The target is the molybdopterin synthase catalytic subunit.

Target sequence: MITEQEISIDGAVRAMEKRGIGAIVTFVGVVRAEAGLKGMAVELEDNAQAELEQLKRDAFDKFDIEAVEVIHRHGLLEVGDIIVAILVGAKHRTAAFRACEHLIDLLRINEAIRLKELK

Starting binder sequence: SSVVRYYDDGDNVTVYEEDGYYYAEVRVGNDVIRLRINVDVDDDDVVQVGVYPYDDDSFIVLIDLNPDDDN

Predicted starting complex, target first:
């Protein structure tokens, strides 16, 4: 899911809680405070939404998981804002961690969502 | 009933319980991010909650409802 709205980790975890999930692993990326940084612009390529859906399908194909959600902000962000949340629900934490690390790695190299620091 | 809280080393992450909810305060650079971890837990369950630094600008939250049954 790509959104301009603030990301609620609590809301996303509650939405994922279901029978059959014994563990939820959530990755949270944040606009870090640095000297001179005012914020971040997050820009989308035309295929950004399709790329996210493909990443989710790929994780289901490769890992023994019950649920995947990727929430990415776009537009103008301030220091301290959550940029991205990747949530994986599985029967056991090992599969949830492995799928989450896989998604982090793929999202980092995909280039469909571009981050630009604002000074 | 039993609930097991898992804490990081305390330098960057503090996990605590208040009024039946779990909270994490996570230091990311000079900022502190506060999360409410809303998980319903049966009285007889053993639960692990952890928050781990990942990169300079990211962290991971684990909620494990059956920590003794890891594979």
């Amino acid at each position: 899911m790509i959104t301009e709205q603030e990301i609620s980790i609590d809301g996303a975890v509650r939405a994922m809680e279901k029978r059959g999930i014994g563990a939820i692993v959530t990755f949270v990326g944040v606009v870090r405070a640095e000297a001179g940084l005012k914020g971040m612009a997050v820009e989308l390529e035309d295929n950004a939404q399709a790329e996210l859906e493909q990443l989710k399908r790929d994780a289901f194909d490769k890992f023994d998981i019950e649920a995947v959600e990727v929430i990415h902000r776009h537009g103008l962000l301030e220091v301290g804002d959550i940029i991205v949340a990747i949530l994986v629900g599985a029967k056991h934490r090992t599969a949830a961690f492995r799928a989450c690390e896989h998604l982090i790695d793929l999202l980092r190299i995909n280039e469909a969502i571009r981050l630009k620091e604002l000074k | 009933s039993s609930v097991v809280r898992y804490y990081d080393d305390g330098d960057n992450v503090t996990v605590y319980e208040e009024d039946g909810y779990y909270y994490a305060e996570v230091r990311v650079g000079n900022d502190v991010i506060r999360l409410r971890i809303n998980v319903d837990v049966d009285d007889d369950d053993v639960v692990q909650v952890g928050v781990y630094p990942y990169d300079d600008d990211s962290f991971i939250v684990l909620i494990d409802l059956n920590p003794d049954d890891d594979n």

Every structure here is predicted, and every outcome is computed from those models rather than measured.

## Round 1: Y54L

Y54L ranks far worse than the starting design, which remains the parent. On binder strand 5, Tyr54 rests against the target's Phe27 and Ile104, whereas the leucine variant cannot be placed reliably on the target. Leucine keeps the hydrophobic character but may lack the reach and flat ring this patch favors.

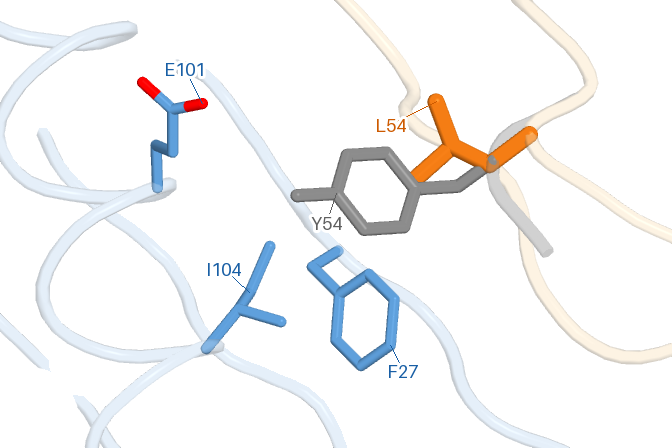
Y54L beside target Phe27, Glu101 and Ile104, with the old side chain in gray, the new one in orange and target residues in blue. Only one of the repeated predictions is pictured each time, with dashes for its possible hydrogen bonds; the description keeps to bonds found in a majority of the models.

## Round 2: D55N

With D55N, predicted affinity is far lower. The binder's loop residue Asp55 only grazes target Arg108, yet the variant has no dependable binding mode. Asparagine is nearly the same size but neutral, so lost attraction to the arginine is a plausible cause.

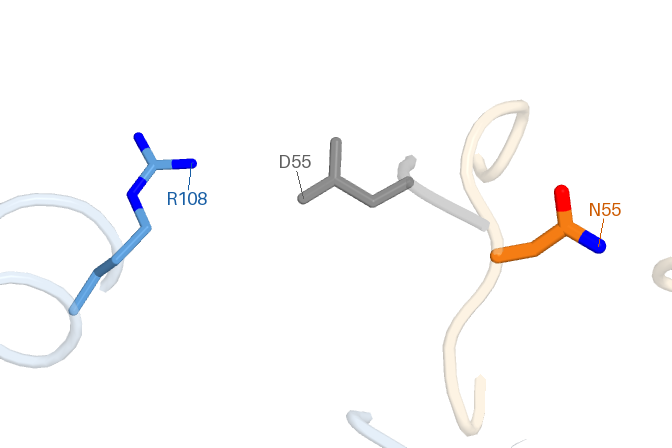
D55N overlaid on the parent's pose, near target Arg108.

## Round 3: I63V

I63V ranks about level with the parent and is not kept. Valine preserves the backbone hydrogen bond from binder strand 6 to target Ile24 but, being one carbon smaller, gives up the packing against target Val13. That side-chain contact appears dispensable.

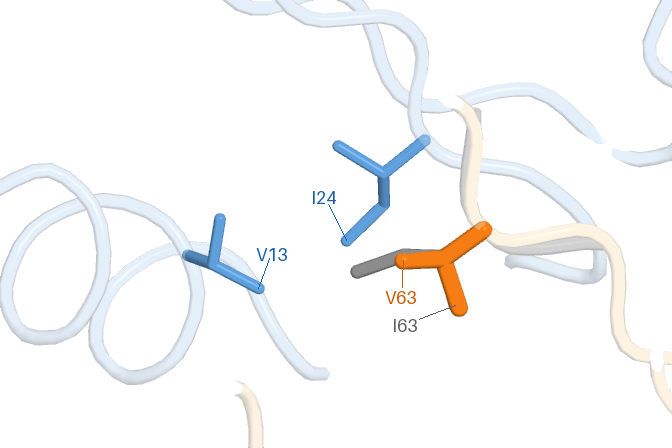
I63V with target Val13 and Ile24.

## Round 4: Y54I and V61G

Combining Y54I and V61G makes the modelled interface deteriorate sharply. In the parent, Tyr54 meets target Phe27 and Ile104, and Val61 pairs its backbone with target Thr26; the variant has no trustworthy placement. Losing the ring may be enough, as in round 1, though a flexible glycine could also loosen the pairing strand.

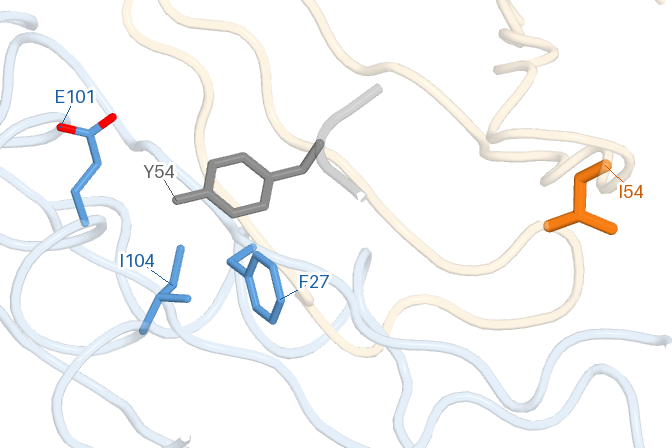
Y54I overlaid on the parent's pose, with target Phe27, Glu101 and Ile104.

## Round 5: N38Q

N38Q underperforms badly in silico. Asn38 sits in a binder loop, just brushing target Glu17, and with glutamine the model settles on no convincing complex. So faint a contact does not explain why a slightly longer amide costs so much.

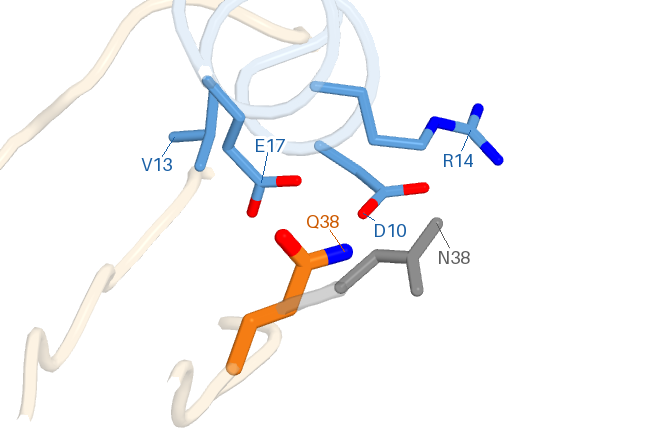
N38Q on the parent's pose, with target Asp10, Val13, Arg14 and Glu17.

## Round 6: V61I

V61I improves the modelled interface, and this variant becomes the parent. Ile61 keeps valine's backbone hydrogen bond to target Thr26, while the backbone of binder Pro67 gains a hydrogen bond to target Arg93. Both side chains are beta-branched and suit a strand. The larger one may seat strand 6 more snugly, although its own contacts are unchanged.

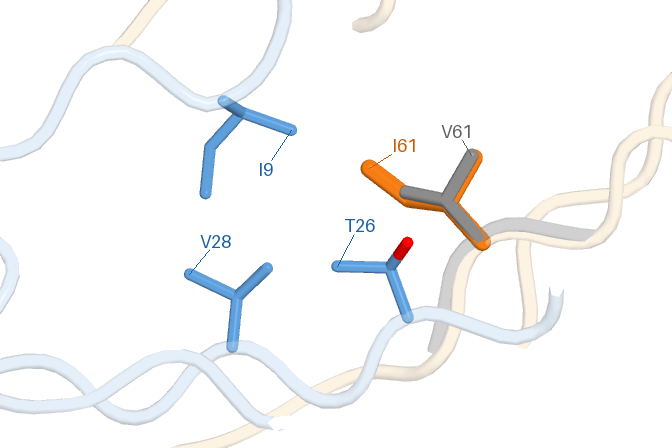
V61I with target Ile9, Thr26 and Val28.

## Round 7: D64H and D70E

D64H with D70E ranks far worse than the new parent. Binder Asp64 lies against target Arg93 and forms a salt bridge with it, while binder Asp70 scarcely reaches target His92. The variant's position on the target is uncertain. Removing the negative charge at 64 is the likelier cause, but the substitutions are not tested separately.

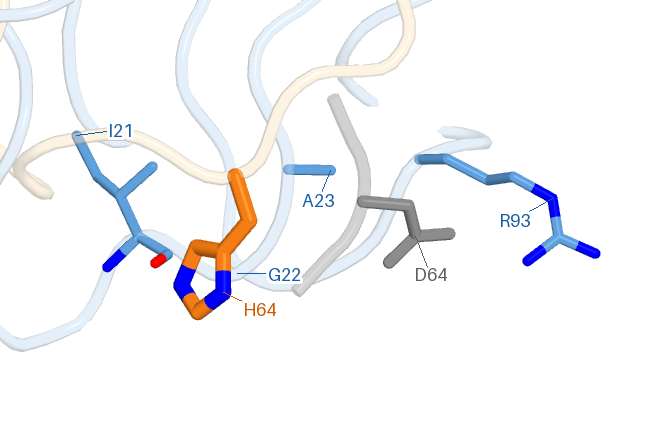
D64H on the parent's pose, with target Ile21, Gly22, Ala23 and Arg93.

## Round 8: R34N

Predicted affinity drops steeply with R34N. Arg34, on binder strand 4, makes only marginal contact with target Asp10, and the asparagine variant yields no reliable complex. The contacts leave this largely unexplained; the arginine may supply longer-range attraction or help stabilize the acidic binder's own fold.

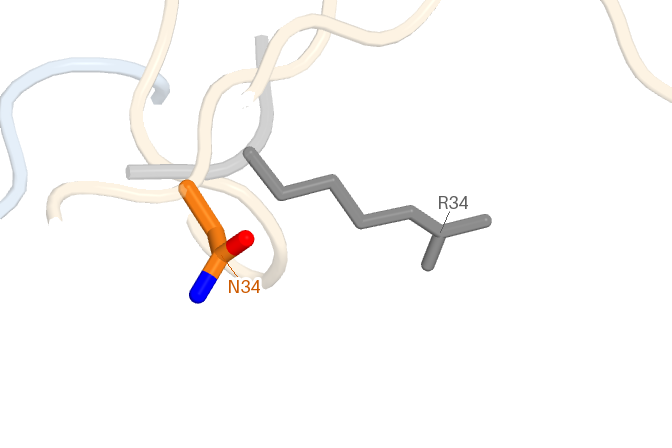
R34N on the parent's pose, with no target residue near enough to draw.

## Round 9: F59P

F59P causes a severe deterioration of the modelled interface. Binder Phe59 both packs against target Val28 and hydrogen-bonds to it, backbone to backbone, whereas the variant cannot be docked with confidence. Proline has no amide hydrogen and fits poorly within a strand, so it probably disrupts the pairing as well as removing the ring.

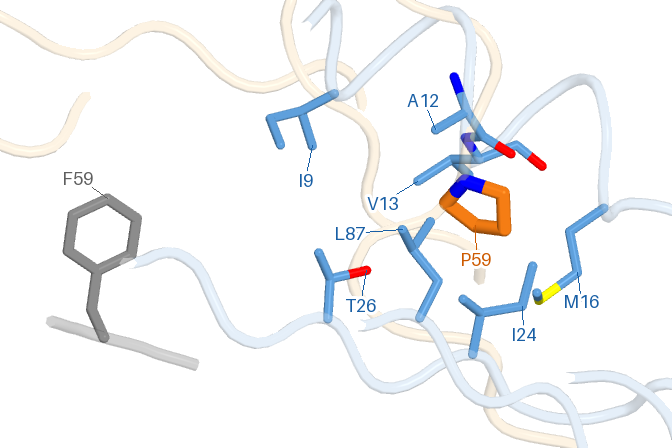
F59P on the parent's pose, with target residues including Ile9, Val13, Ile24 and Thr26.

## Round 10: F59W

F59W ranks far below the parent. Tryptophan is aromatic and could in principle keep Phe59's backbone bond and packing with target Val28, yet no credible arrangement emerges. Its larger ring may not fit. Together with the proline result, this suggests that the position needs both a regular strand backbone and a side chain of about phenylalanine's size.

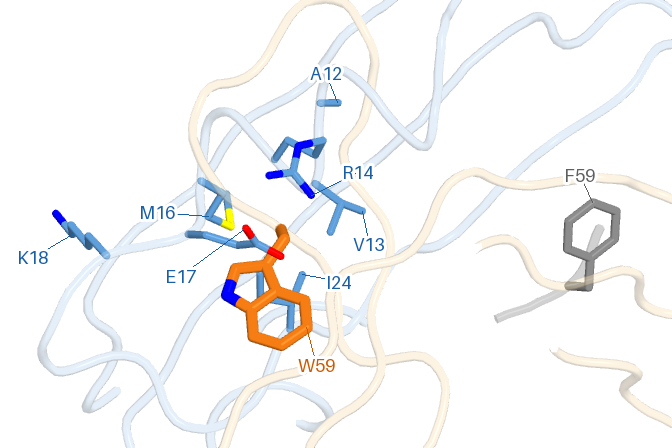
F59W on the parent's pose, with target residues including Ala12, Val13, Met16 and Ile24.

## Round 11: D57G and I60A

D57G plus I60A leaves predicted affinity about the same, so the parent stays. Gly57 gives up aspartate's backbone bond to target Val30 and its packing against target Arg32. Ala60 only skims target Thr26 and Phe27, where isoleucine sits firmly against Phe27 and Phe97.

Nearby, binder Ser58 gains a hydrogen bond to the target's Val30 backbone, a salt bridge with target Arg108 passes from binder Asp55 to Asp56, and binder Tyr54 leaves target Ile104. These gains and losses may cancel.

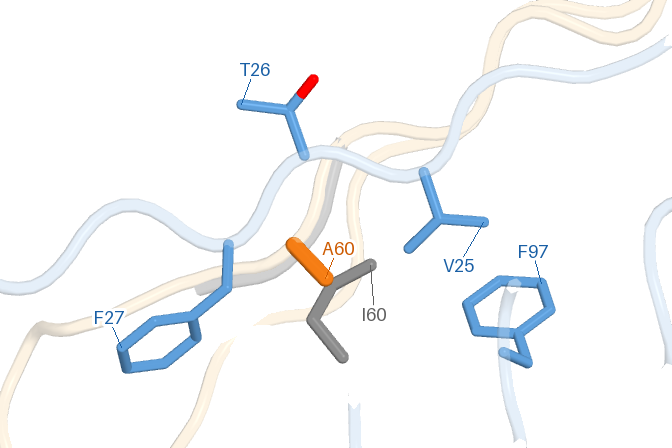
I60A with target Val25, Thr26, Phe27 and Phe97.

## Round 12: D31R and N38P

The variant with D31R and N38P outperforms the parent in silico, and both substitutions are carried forward. On binder strand 4, Asp31 hardly reaches target Gly80, but the longer Arg31 hydrogen-bonds to that residue's backbone and leans on target Ile82. Binder Pro38 packs against target Glu17, as Asn38 does in this parent, while binder Ile60 loses its contact with target Phe97. The new contacts point to arginine as the source of the gain, though proline could contribute by stiffening its loop.

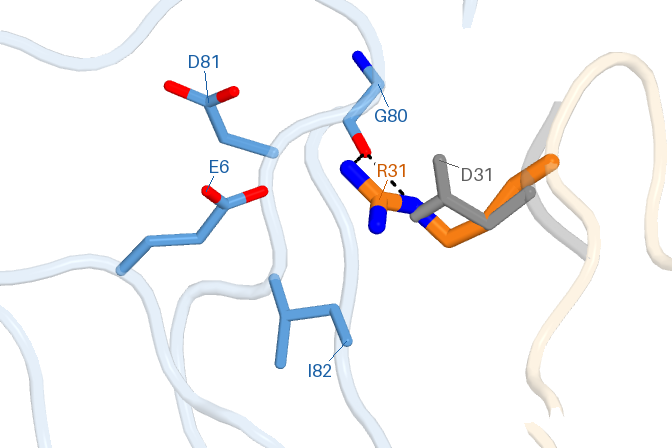
D31R with target Glu6, Gly80, Asp81 and Ile82.

## Round 13: P38R and D64N

Together, P38R and D64N lower the predicted affinity. Binder Arg38 finds no lasting partner to replace proline's contact with target Glu17. The neutral Asn64 loses the salt bridge and packing with target Arg93, and binder Asp69 no longer hydrogen-bonds to target His92. Like round 7, this is consistent with a need for an acid at 64, but again a second substitution clouds the attribution.

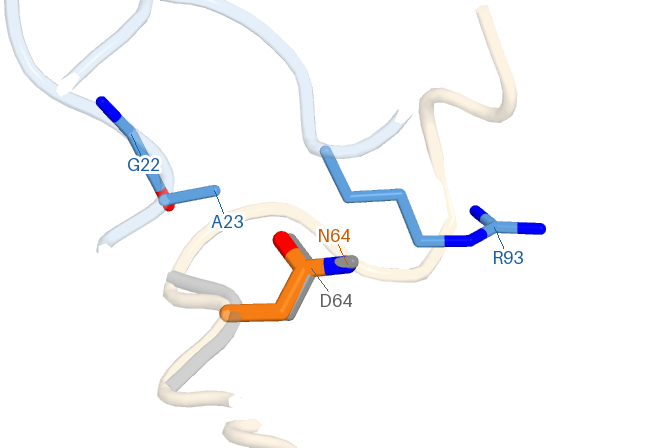
D64N with target Gly22, Ala23 and Arg93.

## Round 14: I61N and P67E

I61N paired with P67E ranks far worse. Binder Asn61 retains the backbone bond to target Thr26, while Glu67 loses proline's light touch on target Arg93. Binder Asn66 gains a hydrogen bond to the backbone of target Lys91, but binder Asp69 loses its bond to target His92. A polar residue may support the strand less well than valine or isoleucine, and removing proline may loosen the tail; either could account for the drop.

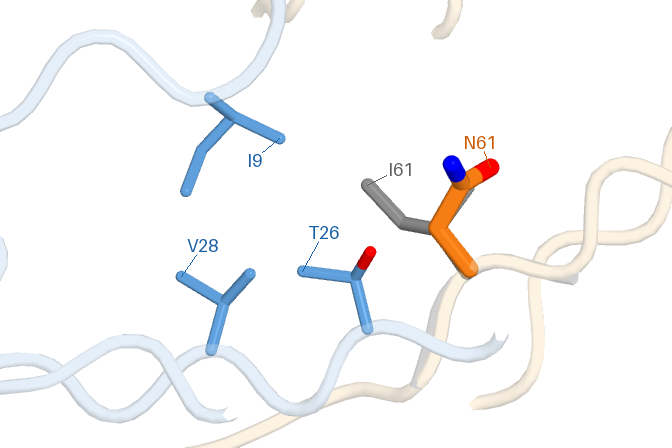
I61N with target Ile9, Thr26 and Val28.

## Round 15: I63L and D70N

With I63L and D70N, the ranking is essentially unchanged, and neither is retained. Binder Leu63 makes the same backbone bond to target Ile24 as isoleucine, and Asn70 loses only a glancing contact with target Arg93. As in round 3, position 63 seems to work mainly through its backbone and to accept similar aliphatic side chains.

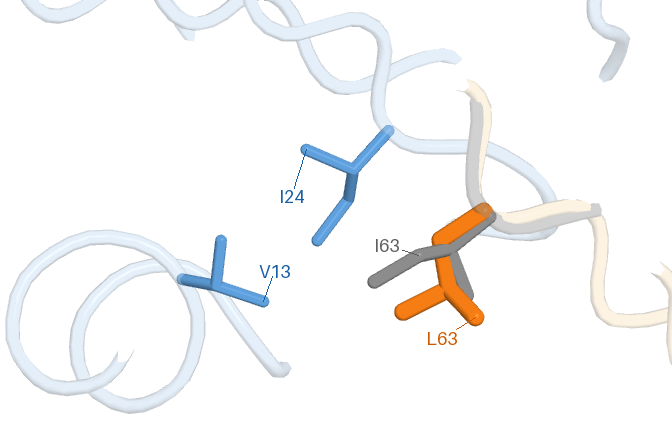
I63L with target Val13 and Ile24.

## Round 16: P38Y and L65Y

The modelled interface deteriorates greatly under P38Y and L65Y. The parent's Pro38 rests on target Glu17, and its Leu65 lies against target Gly22 and shares a backbone hydrogen bond with it. With tyrosines in both loops, there is no well-defined complex. Crowding by either ring is a possible cause.

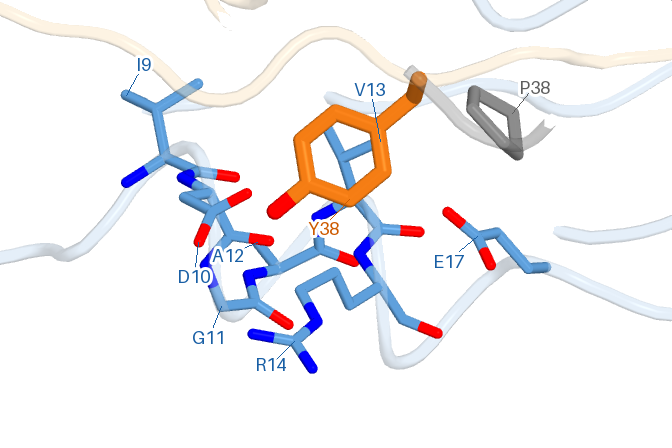
P38Y on the parent's pose, with target residues including Asp10, Val13, Arg14 and Glu17.

## Round 17: L65M

L65M performs on a par with the parent in silico, so leucine stays. Methionine keeps the backbone bond and packing with target Gly22 and spreads onto target Ile21 and Ala23. A flexible hydrophobic chain appears to fit here, but the broader contact brings no predicted advantage.

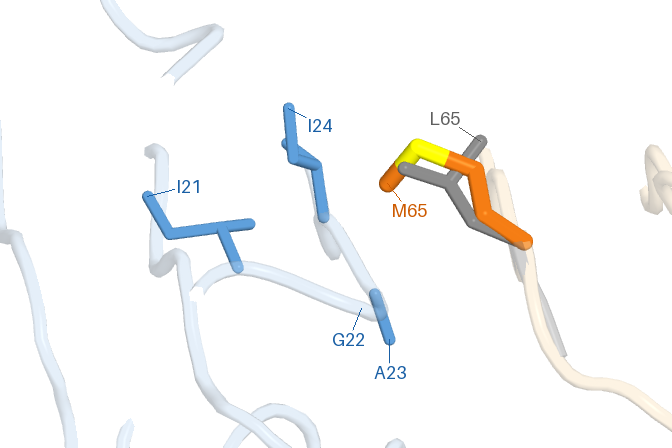
L65M with target Ile21, Gly22, Ala23 and Ile24.

## Round 18: D57G

D57G alone ranks better than the parent and is kept. Glycine again surrenders the backbone bond to target Val30 and the packing against target Arg32, and binder Tyr54 again leaves target Ile104. In exchange, binder Ser58 hydrogen-bonds to the Val30 backbone, binder Gln48 hydrogen-bonds to target Arg93, and binder Ile60 regains target Phe97.

Glycine's flexibility may let the neighboring residues settle more favorably. In round 11, I60A may have masked that benefit, although the parents differ.

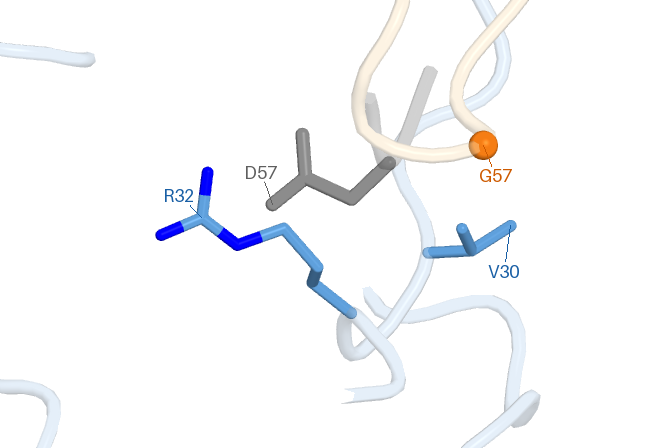
D57G with target Val30 and Arg32.

## The resulting design

The best design is the round 18 variant, which carries D31R, N38P, D57G and V61I. It ranks far better than the start, and its interface is predicted with confidence.

Final binder sequence: SSVVRYYDDGDNVTVYEEDGYYYAEVRVGNRVIRLRIPVDVDDDDVVQVGVYPYDDGSFIILIDLNPDDDN

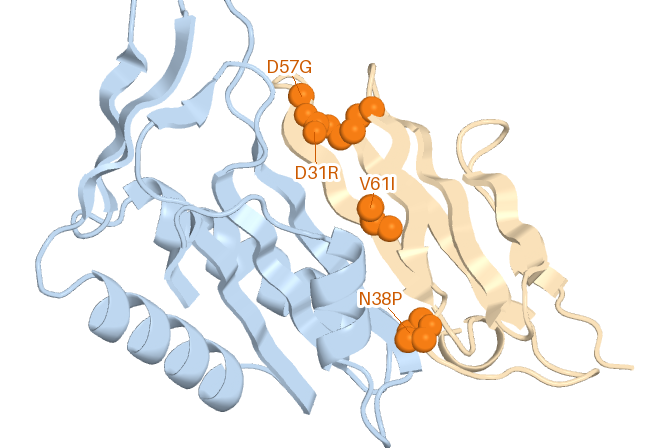
The whole final complex, with the target in pale blue, the binder in pale orange and side chains that differ from the start as orange spheres.

## What the predictions favor

The predictions favor a binder that pairs a strand with the target's, joining the backbones of binder residues 59, 61, 63 and 65 to target Val28, Thr26, Ile24 and Gly22. Phenylalanine is preferred at 59 and isoleucine at 61. Position 63 accepts isoleucine, valine or leucine, and 65 accepts leucine or methionine. Glycine suits position 57, where the adjacent Ser58 takes over bonding to target Val30.

Hydrophobic side chains cover the target's Phe27 and Phe97: binder Tyr54, for which leucine is a poor replacement, along with Tyr52, Ile60 and Leu62. Around them, the models favor an acid at binder position 64 facing target Arg93. They also favor Arg31 and Pro38, tested as a pair, reaching target Gly80 and Glu17 respectively.

The predictions argue against proline or tryptophan at binder position 59 and against removing the ring at 54. Glycine or asparagine at 61 and tyrosine at 65 are suspect, though seen only alongside other substitutions. Every variant with a longer side chain at 38 ranks worse. Binder Arg34 and Asp55 are best preserved too, since even a residue with little direct contact can matter greatly to predicted binding.